Client: How does a minibinder cover exposed hydrophobic strands while accommodating the charged side chains around them? That is the problem on this bacterial VOC domain-containing protein.

The target is: MSVELNGIAHIQLSVNDPERCLPFWERLCHFLEMKTLIKGEGVLYCIGSRTGILVRAAPADKRDRPFDQDRSGLHHFCFRARRREDVDSVYRFLVDELAAKIVHPPEEGAHFAPGYYSVLFEDPDGIRVEVNHVPGKGHLGPGGRLGPGGPGPASRYGDRGVGG

The starting binder is: PPKLPPPDEDAVDYLTFILAKGSGLSREAAREIIEAKLAEVQNAPNLDAAIGLAIYIVEFLWDEFGSDDADEEFRRLKR

Folding the sequences together gives this model.
């Protein structure tokens, strides 16, 4: 016997530097078309795409541990963009508007999946976040192909799984 | 109770849209319900209670009425 989930409903982040993190997350969430439902001292709750991002200031006596992706806990999490060019748009916003630390700019990740494309960055506390795109609808169905050379009559170069 | 500013108007509009579309209520009737529930958030006895109630409202609406199509339709109407 098993259960069916409706996805991850929200992610709650505890942050050491709410003065920098709360505005960062609100501006990022707004760019991702999420909306602020709660905003207050040490708290931000944004909603959109059936996902919640809740950010809370850590208690003052718990702010001495920096984020470390290799310590037990969170390594990173990933938003899934609808289009490849949205990954590029997020990257430009991160650099131009948020001055975020970029771990890697948008790049192909064919070792994960054909056509995988993502940017990885940090919030002001160093919390690691990815935004990716993987070619989807149509690639696994009738007439579709996995990876490079996906649906469409024109891609001669993509026959061997070369991403783009 | 916590001193919370009101939600951003587009958050209220969005939750109103989701309720109205999913329940068949008019936008006016749905908005009255959403505003009443968000007033309960504003009047919660403490921040944790406000957050919990806000989460409940949002996740209930998403579970009952949310979809990619609804979110996309809302984006078109906001244009």
């Amino acid at each position: 016997m098993s259960v069916e989930l409706n996805g991850i409903a929200h992610i709650q982040l505890s942050v050491n530097d709410p003065e920098r993190c709360l505005p960062f997350w609100e501006r990022l969430c707004h760019f991702l078309e999420m909306k602020t439902l709660i905003k207050g001292e040490g708290v931000l709750y944004c909603i959109g795409s059936r996902t919640g991002i809740l950010v809370r200031a850590a208690p003052a006596d718990k702010r001495d541990r920096p984020f470390d992706q290799d310590r037990s806990g969170l390594h990173h999490f990933c938003f899934r963009a609808r289009r490849r060019e949205d990954v590029d748009s997020v990257y430009r916003f991160l650099v131009d508007e948020l001055a975020a630390k970029i771990v890697h700019p948008p790049e192909e990740g064919a070792h994960f999946a054909p056509g995988y494309y993502s940017v990885l960055f940090e919030d002001p506390d160093g919390i690691r976040v990815e935004v990716n795109h993987v070619p989807g609808k149509g690639h696994l169905g009738p007439g579709g192909r996995l990876g490079p050379g996906g649906p469409g009559p024109a891609s001669r170069y993509g026959d061997r799984g070369v991403g783009g | 109770p916590p001193k919370l500013p009101p939600p951003d108007e587009d958050a209220v509009d969005y939750l109103t849209f989701i309720l109205a579309k999913g329940s068949g209520l008019s936008r006016e009737a749905a908005r009255e319900i959403i505003e009443a529930k968000l007033a309960e958030v504003q009047n919660a006895p403490n921040l944790d209670a406000a957050i919990g109630l806000a989460i409940y409202i949002v996740e209930f609406l998403w579970d009952e009425f949310g979809s990619d199509d609804a979110d996309e339709e809302f984006r078109r109407l906001k244009r």

Consultant: The binder lays helices across target L37, I38, Y45 and I47, reaching target E33, K35, R50, R56 and R82 around them. However plausible they seem, all structures and binding effects here are computed, not measured.

Client: What's the binding outcome of S67N with D68N in the binder?

Consultant: A predicted reduction. Binder D68, in helix 4, forms salt bridges with target R50 and R82, whereas neutral N68 only grazes R50. Loop position 67 skims that arginine either way, so the missing charge is the likelier cause. The starting design remains the incumbent, our best so far.

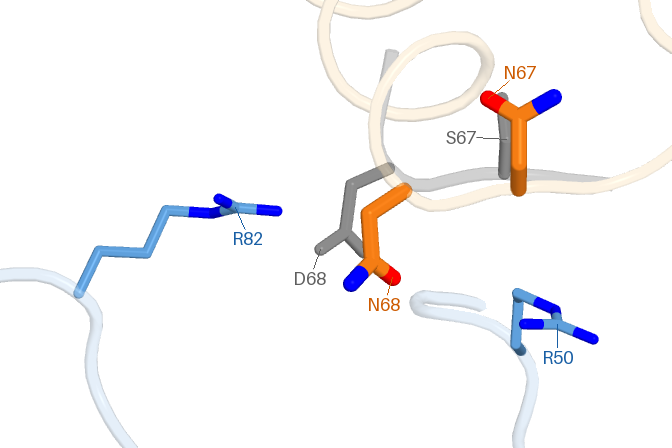
D68N and S67N beside target R50 and R82, with old side chains gray, new ones orange and target residues blue. The close-ups each come from a single predicted structure, whose polar contacts are dashed; the discussion ignores those that don't recur across predictions.

Client: True or false: compared with the incumbent, I51W with D63A changes binding very little.

Consultant: False; predicted binding deteriorates sharply. In helix 3, I51 rests against target V43, L54 and R56. Tryptophan trades R56 for target Q12 and I38, and the binder shifts, perhaps to fit the ring. Alanine also removes D63's hydrogen bond to target N6.

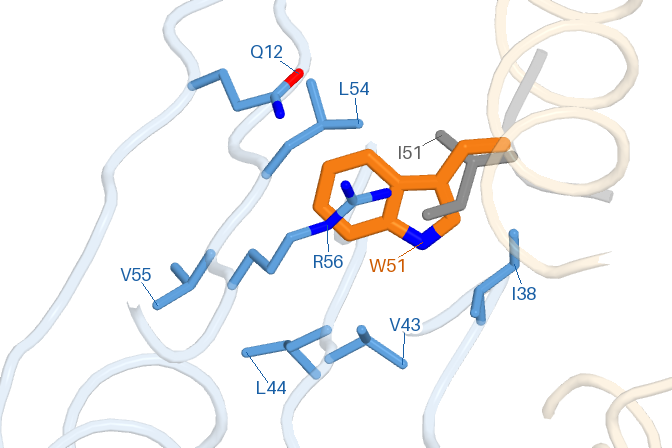
I51W among target Q12, I38, V43, L54 and R56.

Client: How would E59Y with D71S change the binder's engagement with the target?

Consultant: It greatly weakens predicted engagement. E59, in helix 3, touches target A9 and hydrogen-bonds to H10, while D71, in helix 4, only brushes target S49 and R50. The mutant has no reliable placement, so its new contacts are unknown.

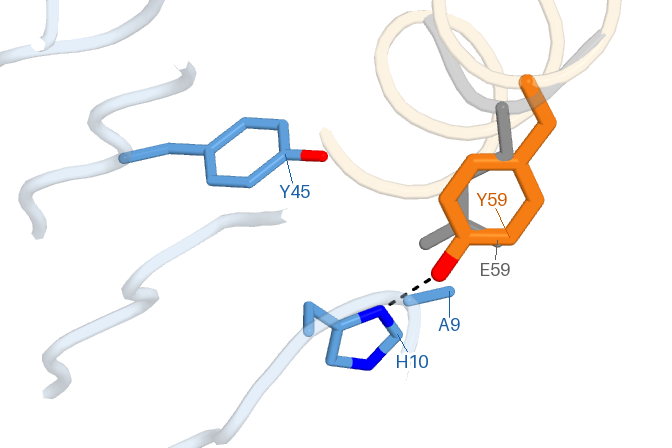
E59Y near target A9, H10 and Y45.

Client: What's the outcome of I55M with R75I?

Consultant: A predicted improvement, making this the incumbent. In helix 3, M55 keeps isoleucine's contacts with target H10 and Y45 and adds L54, plausibly through its longer, flexible chain. In helix 4, I75 still touches target E33, losing the salt bridge but also removing a positive charge near target R82. Binder R79 now pairs with E33, and binder D71 with target R50. Either substitution could be responsible.

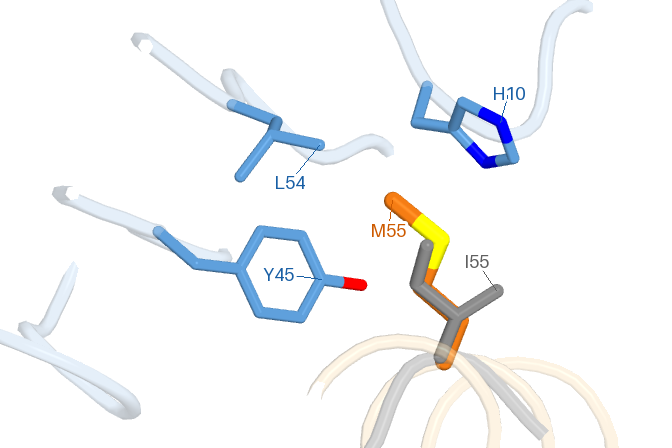
I55M with target H10, Y45 and L54.

Client: True or false: D8N with W62Q makes little difference.

Consultant: False; modelled binding falls steeply. W62, in helix 3, spreads over target I47, G48, R50 and T51. Glutamine hydrogen-bonds to T51's backbone but abandons I47 and G48, probably a poor exchange for a broad ring. Binder loop residue N8 also loses D8's backbone hydrogen bond to target T36.

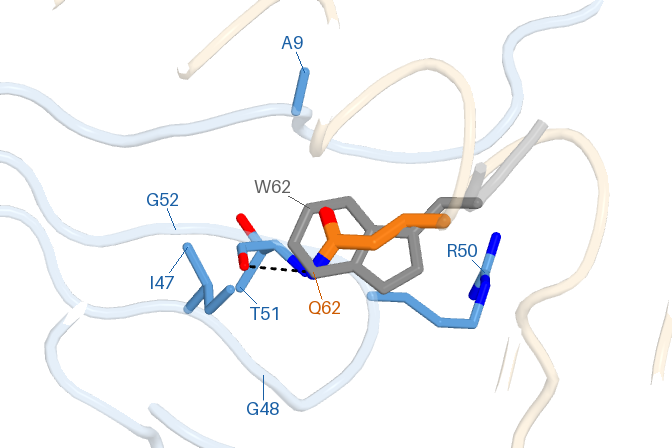
W62Q against target I47, G48, R50 and T51.

Client: How would K3N with E72Q change engagement?

Consultant: It strengthens predicted engagement, and both substitutions carry forward. In helix 4, E72 hardly reaches target R82, while Q72 settles against it. Loop position 3 has no lasting contact either way. Closer packing may help, though the contacts don't explain why a neutral amide would beat an acid beside arginine.

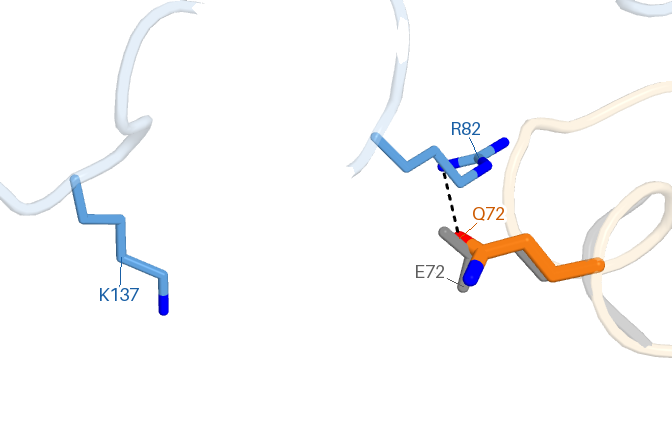
E72Q near target R82 and K137.

Client: What does A11W with E59Y do to binding?

Consultant: A large reduction is predicted. A11, in helix 1, sits lightly by target K35, T36 and L37, and this mutant cannot be placed with confidence. Both mutants containing E59Y share that problem, suggesting that glutamate's hydrogen bond to target H10 matters or that tyrosine fits poorly. Neither isolates it.

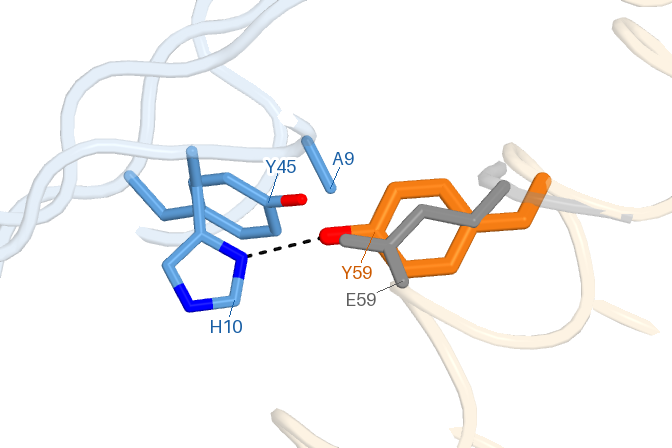
E59Y beside target A9, H10 and Y45.

Client: True or false: A11Q with F74Y leaves binding much the same.

Consultant: False; computed binding is far poorer. Q11 goes beyond alanine's light touch, meeting target T36 and L37 and hydrogen-bonding to T36's backbone. But in helix 4, Y74 loses phenylalanine's contact with target K35, and binder Y14 loses it too. Aromatic cover for that lysine's hydrocarbon stem may outweigh the new bond.

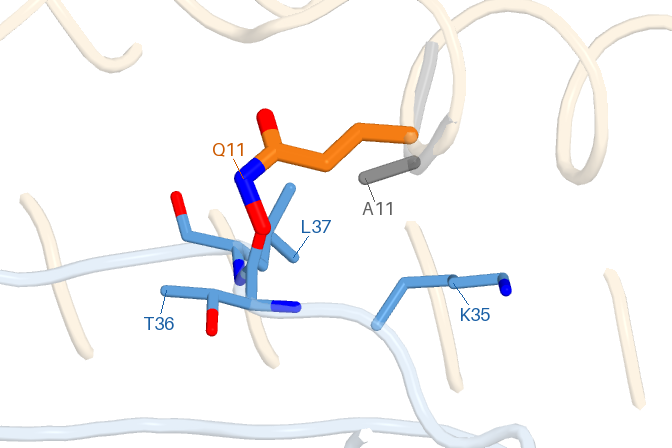
A11Q alongside target K35, T36 and L37.

Client: How would M55I with Q72E affect engagement?

Consultant: It weakens predicted engagement. Binder position 55 gives up target L54, although binder I51 regains target V43, and position 72 touches target R82 in either form. Each reversal undoes half of an earlier gain, supporting M55, Q72 or both.

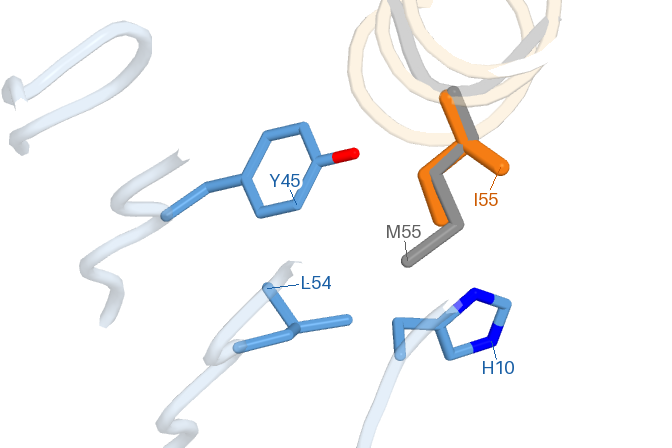
M55I with target H10, Y45 and L54.

Client: What's the binding outcome of L38W with F74E?

Consultant: A large predicted reduction. In helix 2, W38 keeps leucine's contact with target L37 and adds target I38. However, binder E74 leaves target K35 despite their opposite charges, and binder D68 and D71 lose their salt bridges to target R82 and R50. Added bulk, the missing phenyl ring or both may unsettle the interface.

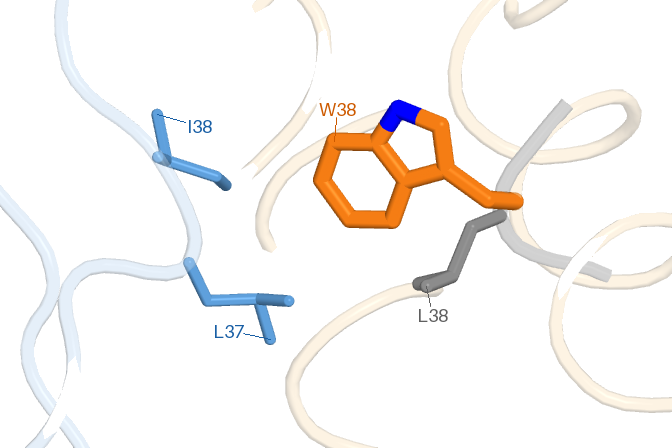
L38W next to target L37 and I38.

Client: True or false: L4W with F74W hardly alters binding.

Consultant: False; binding is expected to deteriorate greatly. L4, in the binder's opening loop, lies on target I38, but W4 finds no stable partner. W74 only grazes target K35, which phenylalanine covers, and binder P5 loses target K39. Here the larger side chains make less contact.

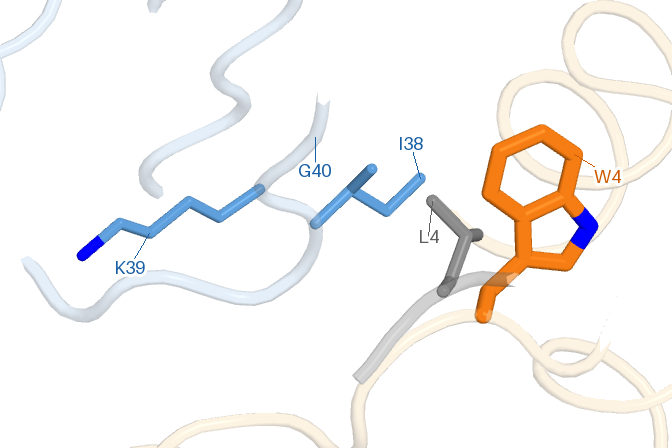
L4W near target I38, K39 and G40.

Client: How would A54I with V58M change engagement?

Consultant: It weakens modelled engagement severely. In helix 3, A54 faces target I38 and Y45, and V58 faces target I47. Both replacements keep those partners and add target L37, yet binder L15, L38 and I51 lose target I47, L37 and L54 respectively. Extra volume in the middle seems to prop the neighbors away.

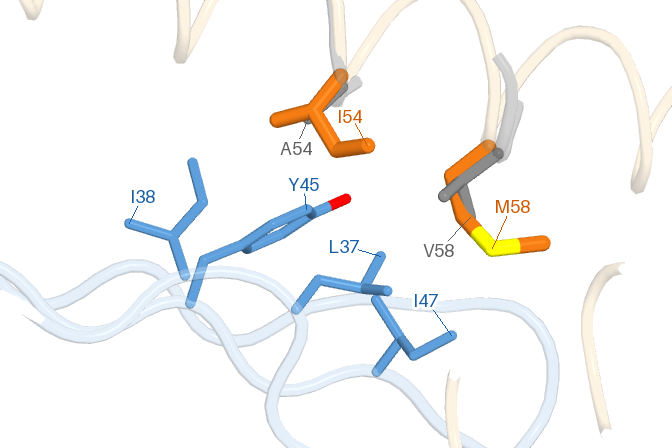
A54I and V58M over target L37, I38, Y45 and I47.

Client: What's the outcome of D10H with I75V?

Consultant: A predicted reduction. D10, in helix 1, lies against target K35, where a negative charge should be welcome; histidine scarcely reaches it. Binder V75 retains isoleucine's contact with target E33, so the visible loss is at position 10, although the shorter valine may contribute.

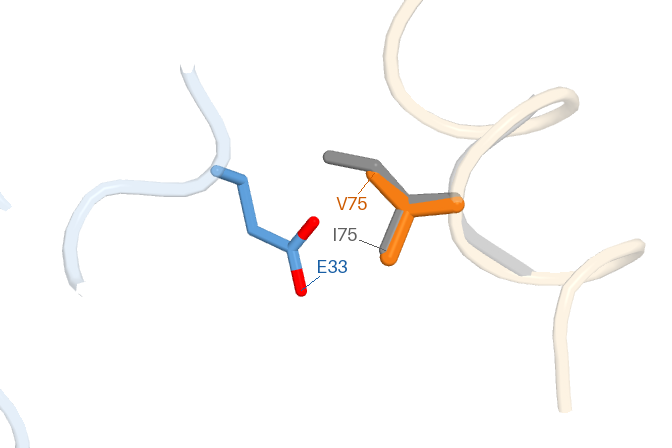
I75V beside target E33.

Client: True or false: L38F with F74W changes binding very little.

Consultant: False; predicted binding deteriorates. Binder F38 and W74 keep their predecessors' partners, target L37 and K35. Binder I51 and V58 even gain hydrophobic contacts, while P5 loses target K39. These contacts don't clearly explain the decline.

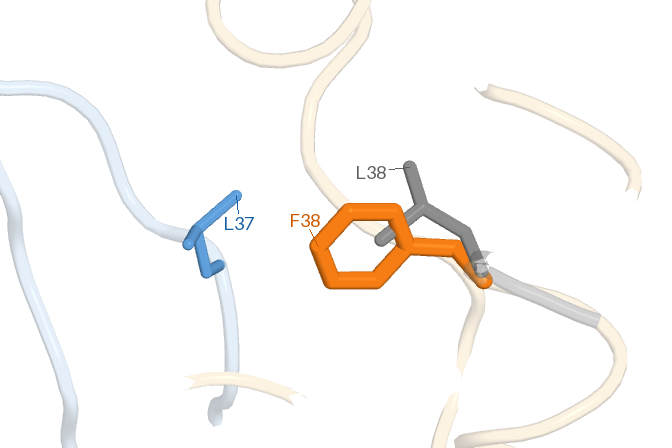
L38F against target L37.

Client: How would D48E with I51R alter engagement?

Consultant: It greatly weakens predicted engagement. D48, in helix 3, forms a salt bridge with target R56, which the longer glutamate fails to keep. Binder R51 touches target V43 in place of L54 and R56. A positive charge introduced near that target arginine may be repelled.

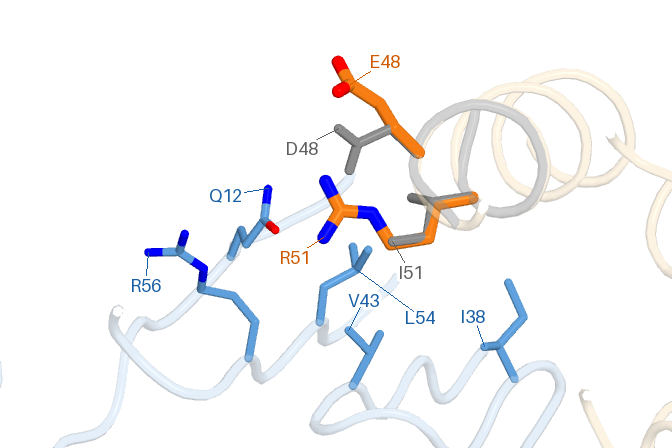
I51R and D48E near target V43, L54 and R56.

Client: What comes of G66N with F74R?

Consultant: A large reduction in computed binding. Binder loop position 66 goes from skimming target R50 to forming a backbone hydrogen bond with it. But R74 loses phenylalanine's hold on target K35, possibly through charge repulsion, and the salt bridges from binder D71 and R79 disappear.

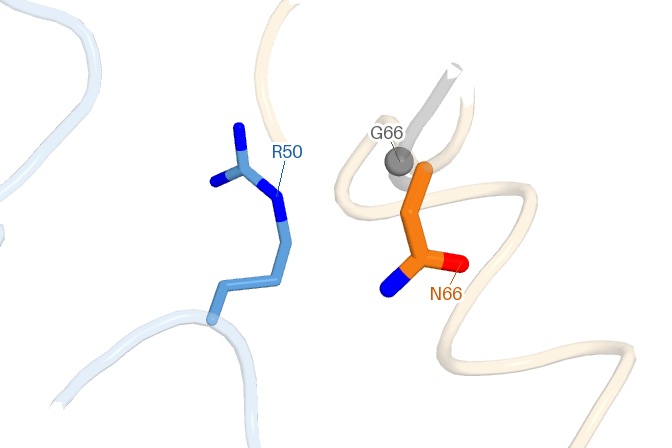
G66N beside target R50.

Client: True or false: P5E with D13E has little effect on binding.

Consultant: False; predicted binding improves, and this becomes the incumbent. Binder loop residue E5 keeps proline's contact with target K39 and adds a backbone-to-backbone hydrogen bond. Proline lacks an amide hydrogen and restricts the chain, so replacing it may permit that pairing. Position 13, in helix 1, has no persistent target contact either way, though an indirect contribution is possible.

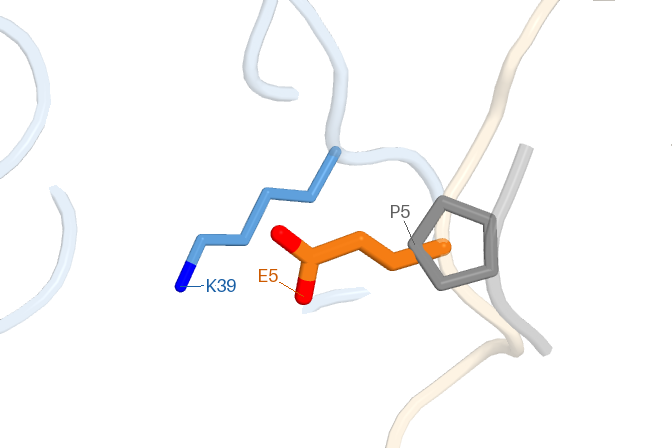
P5E alongside target K39.

Client: How would D8T with D10W change engagement?

Consultant: It weakens predicted engagement. Binder T8 keeps the backbone pairing with target T36, adds another hydrogen bond there and removes an acid near target E26. Binder W10 extends beyond target K35 to H30, E33 and M34. These apparent gains don't explain the result, though both mutants replacing D10 sacrifice a negative charge near K35.

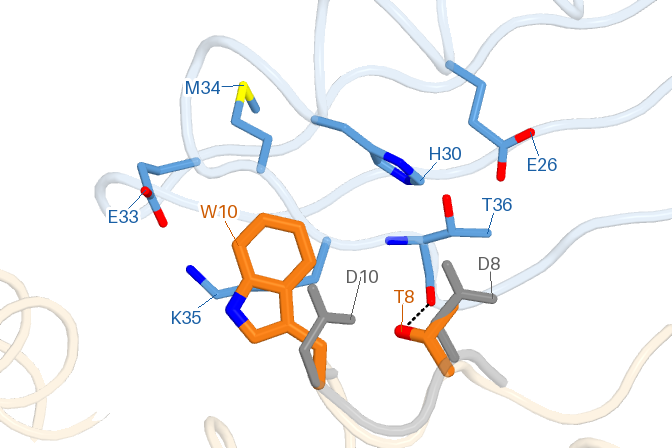
D8T and D10W among target E26, H30, E33, M34, K35 and T36.

Client: Which design is best overall?

Consultant: The one carrying K3N, P5E, D13E, I55M, E72Q and R75I. It is predicted to bind far better than the start, with a confidently modelled interface.

Its sequence is: PPNLEPPDEDAVEYLTFILAKGSGLSREAAREIIEAKLAEVQNAPNLDAAIGLAMYIVEFLWDEFGSDDADQEFIRLKR

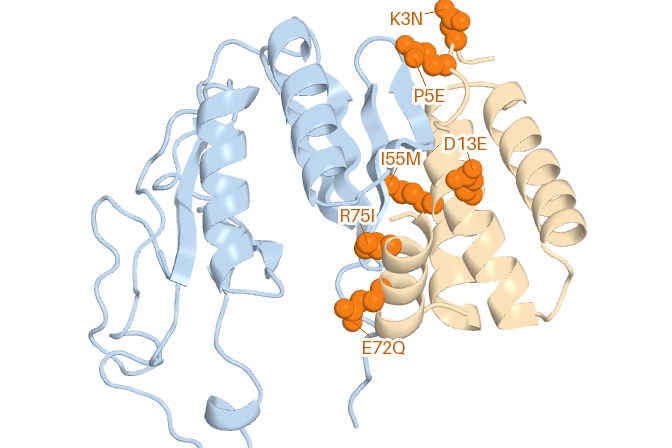
The final complex, with the target pale blue, the binder pale orange and side chains that differ from the start as orange spheres.

Client: What does this target want from a binder?

Consultant: The predictions favor a closely fitted helix 3, although paired substitutions make each position's role an inference. That means compact A54 and V58 over target I38, Y45 and I47, aliphatic I51 and flexible M55 at target L54, and broad W62 across target I47 and T51. Beside this core, they favor binder L4 on target I38, binder L38 on target L37, and binder F74 and acidic D10 at target K35.

The preferred polar contacts are specific: binder E59 with target H10, and binder acids D48, D68 and D71 with target R56, R82 and R50 respectively. Neutral binder Q72 also hydrogen-bonds to R82, while binder I75 and R79 meet target E33. In the opening loop, binder positions 5 and 8 should be free to pair their backbones with target K39 and T36.

The predictions argue against crowding the center, putting arginine or tryptophan at binder position 51, replacing F74 or W62, and removing acids that already have partners. They also discourage chasing new contacts at the expense of existing ones.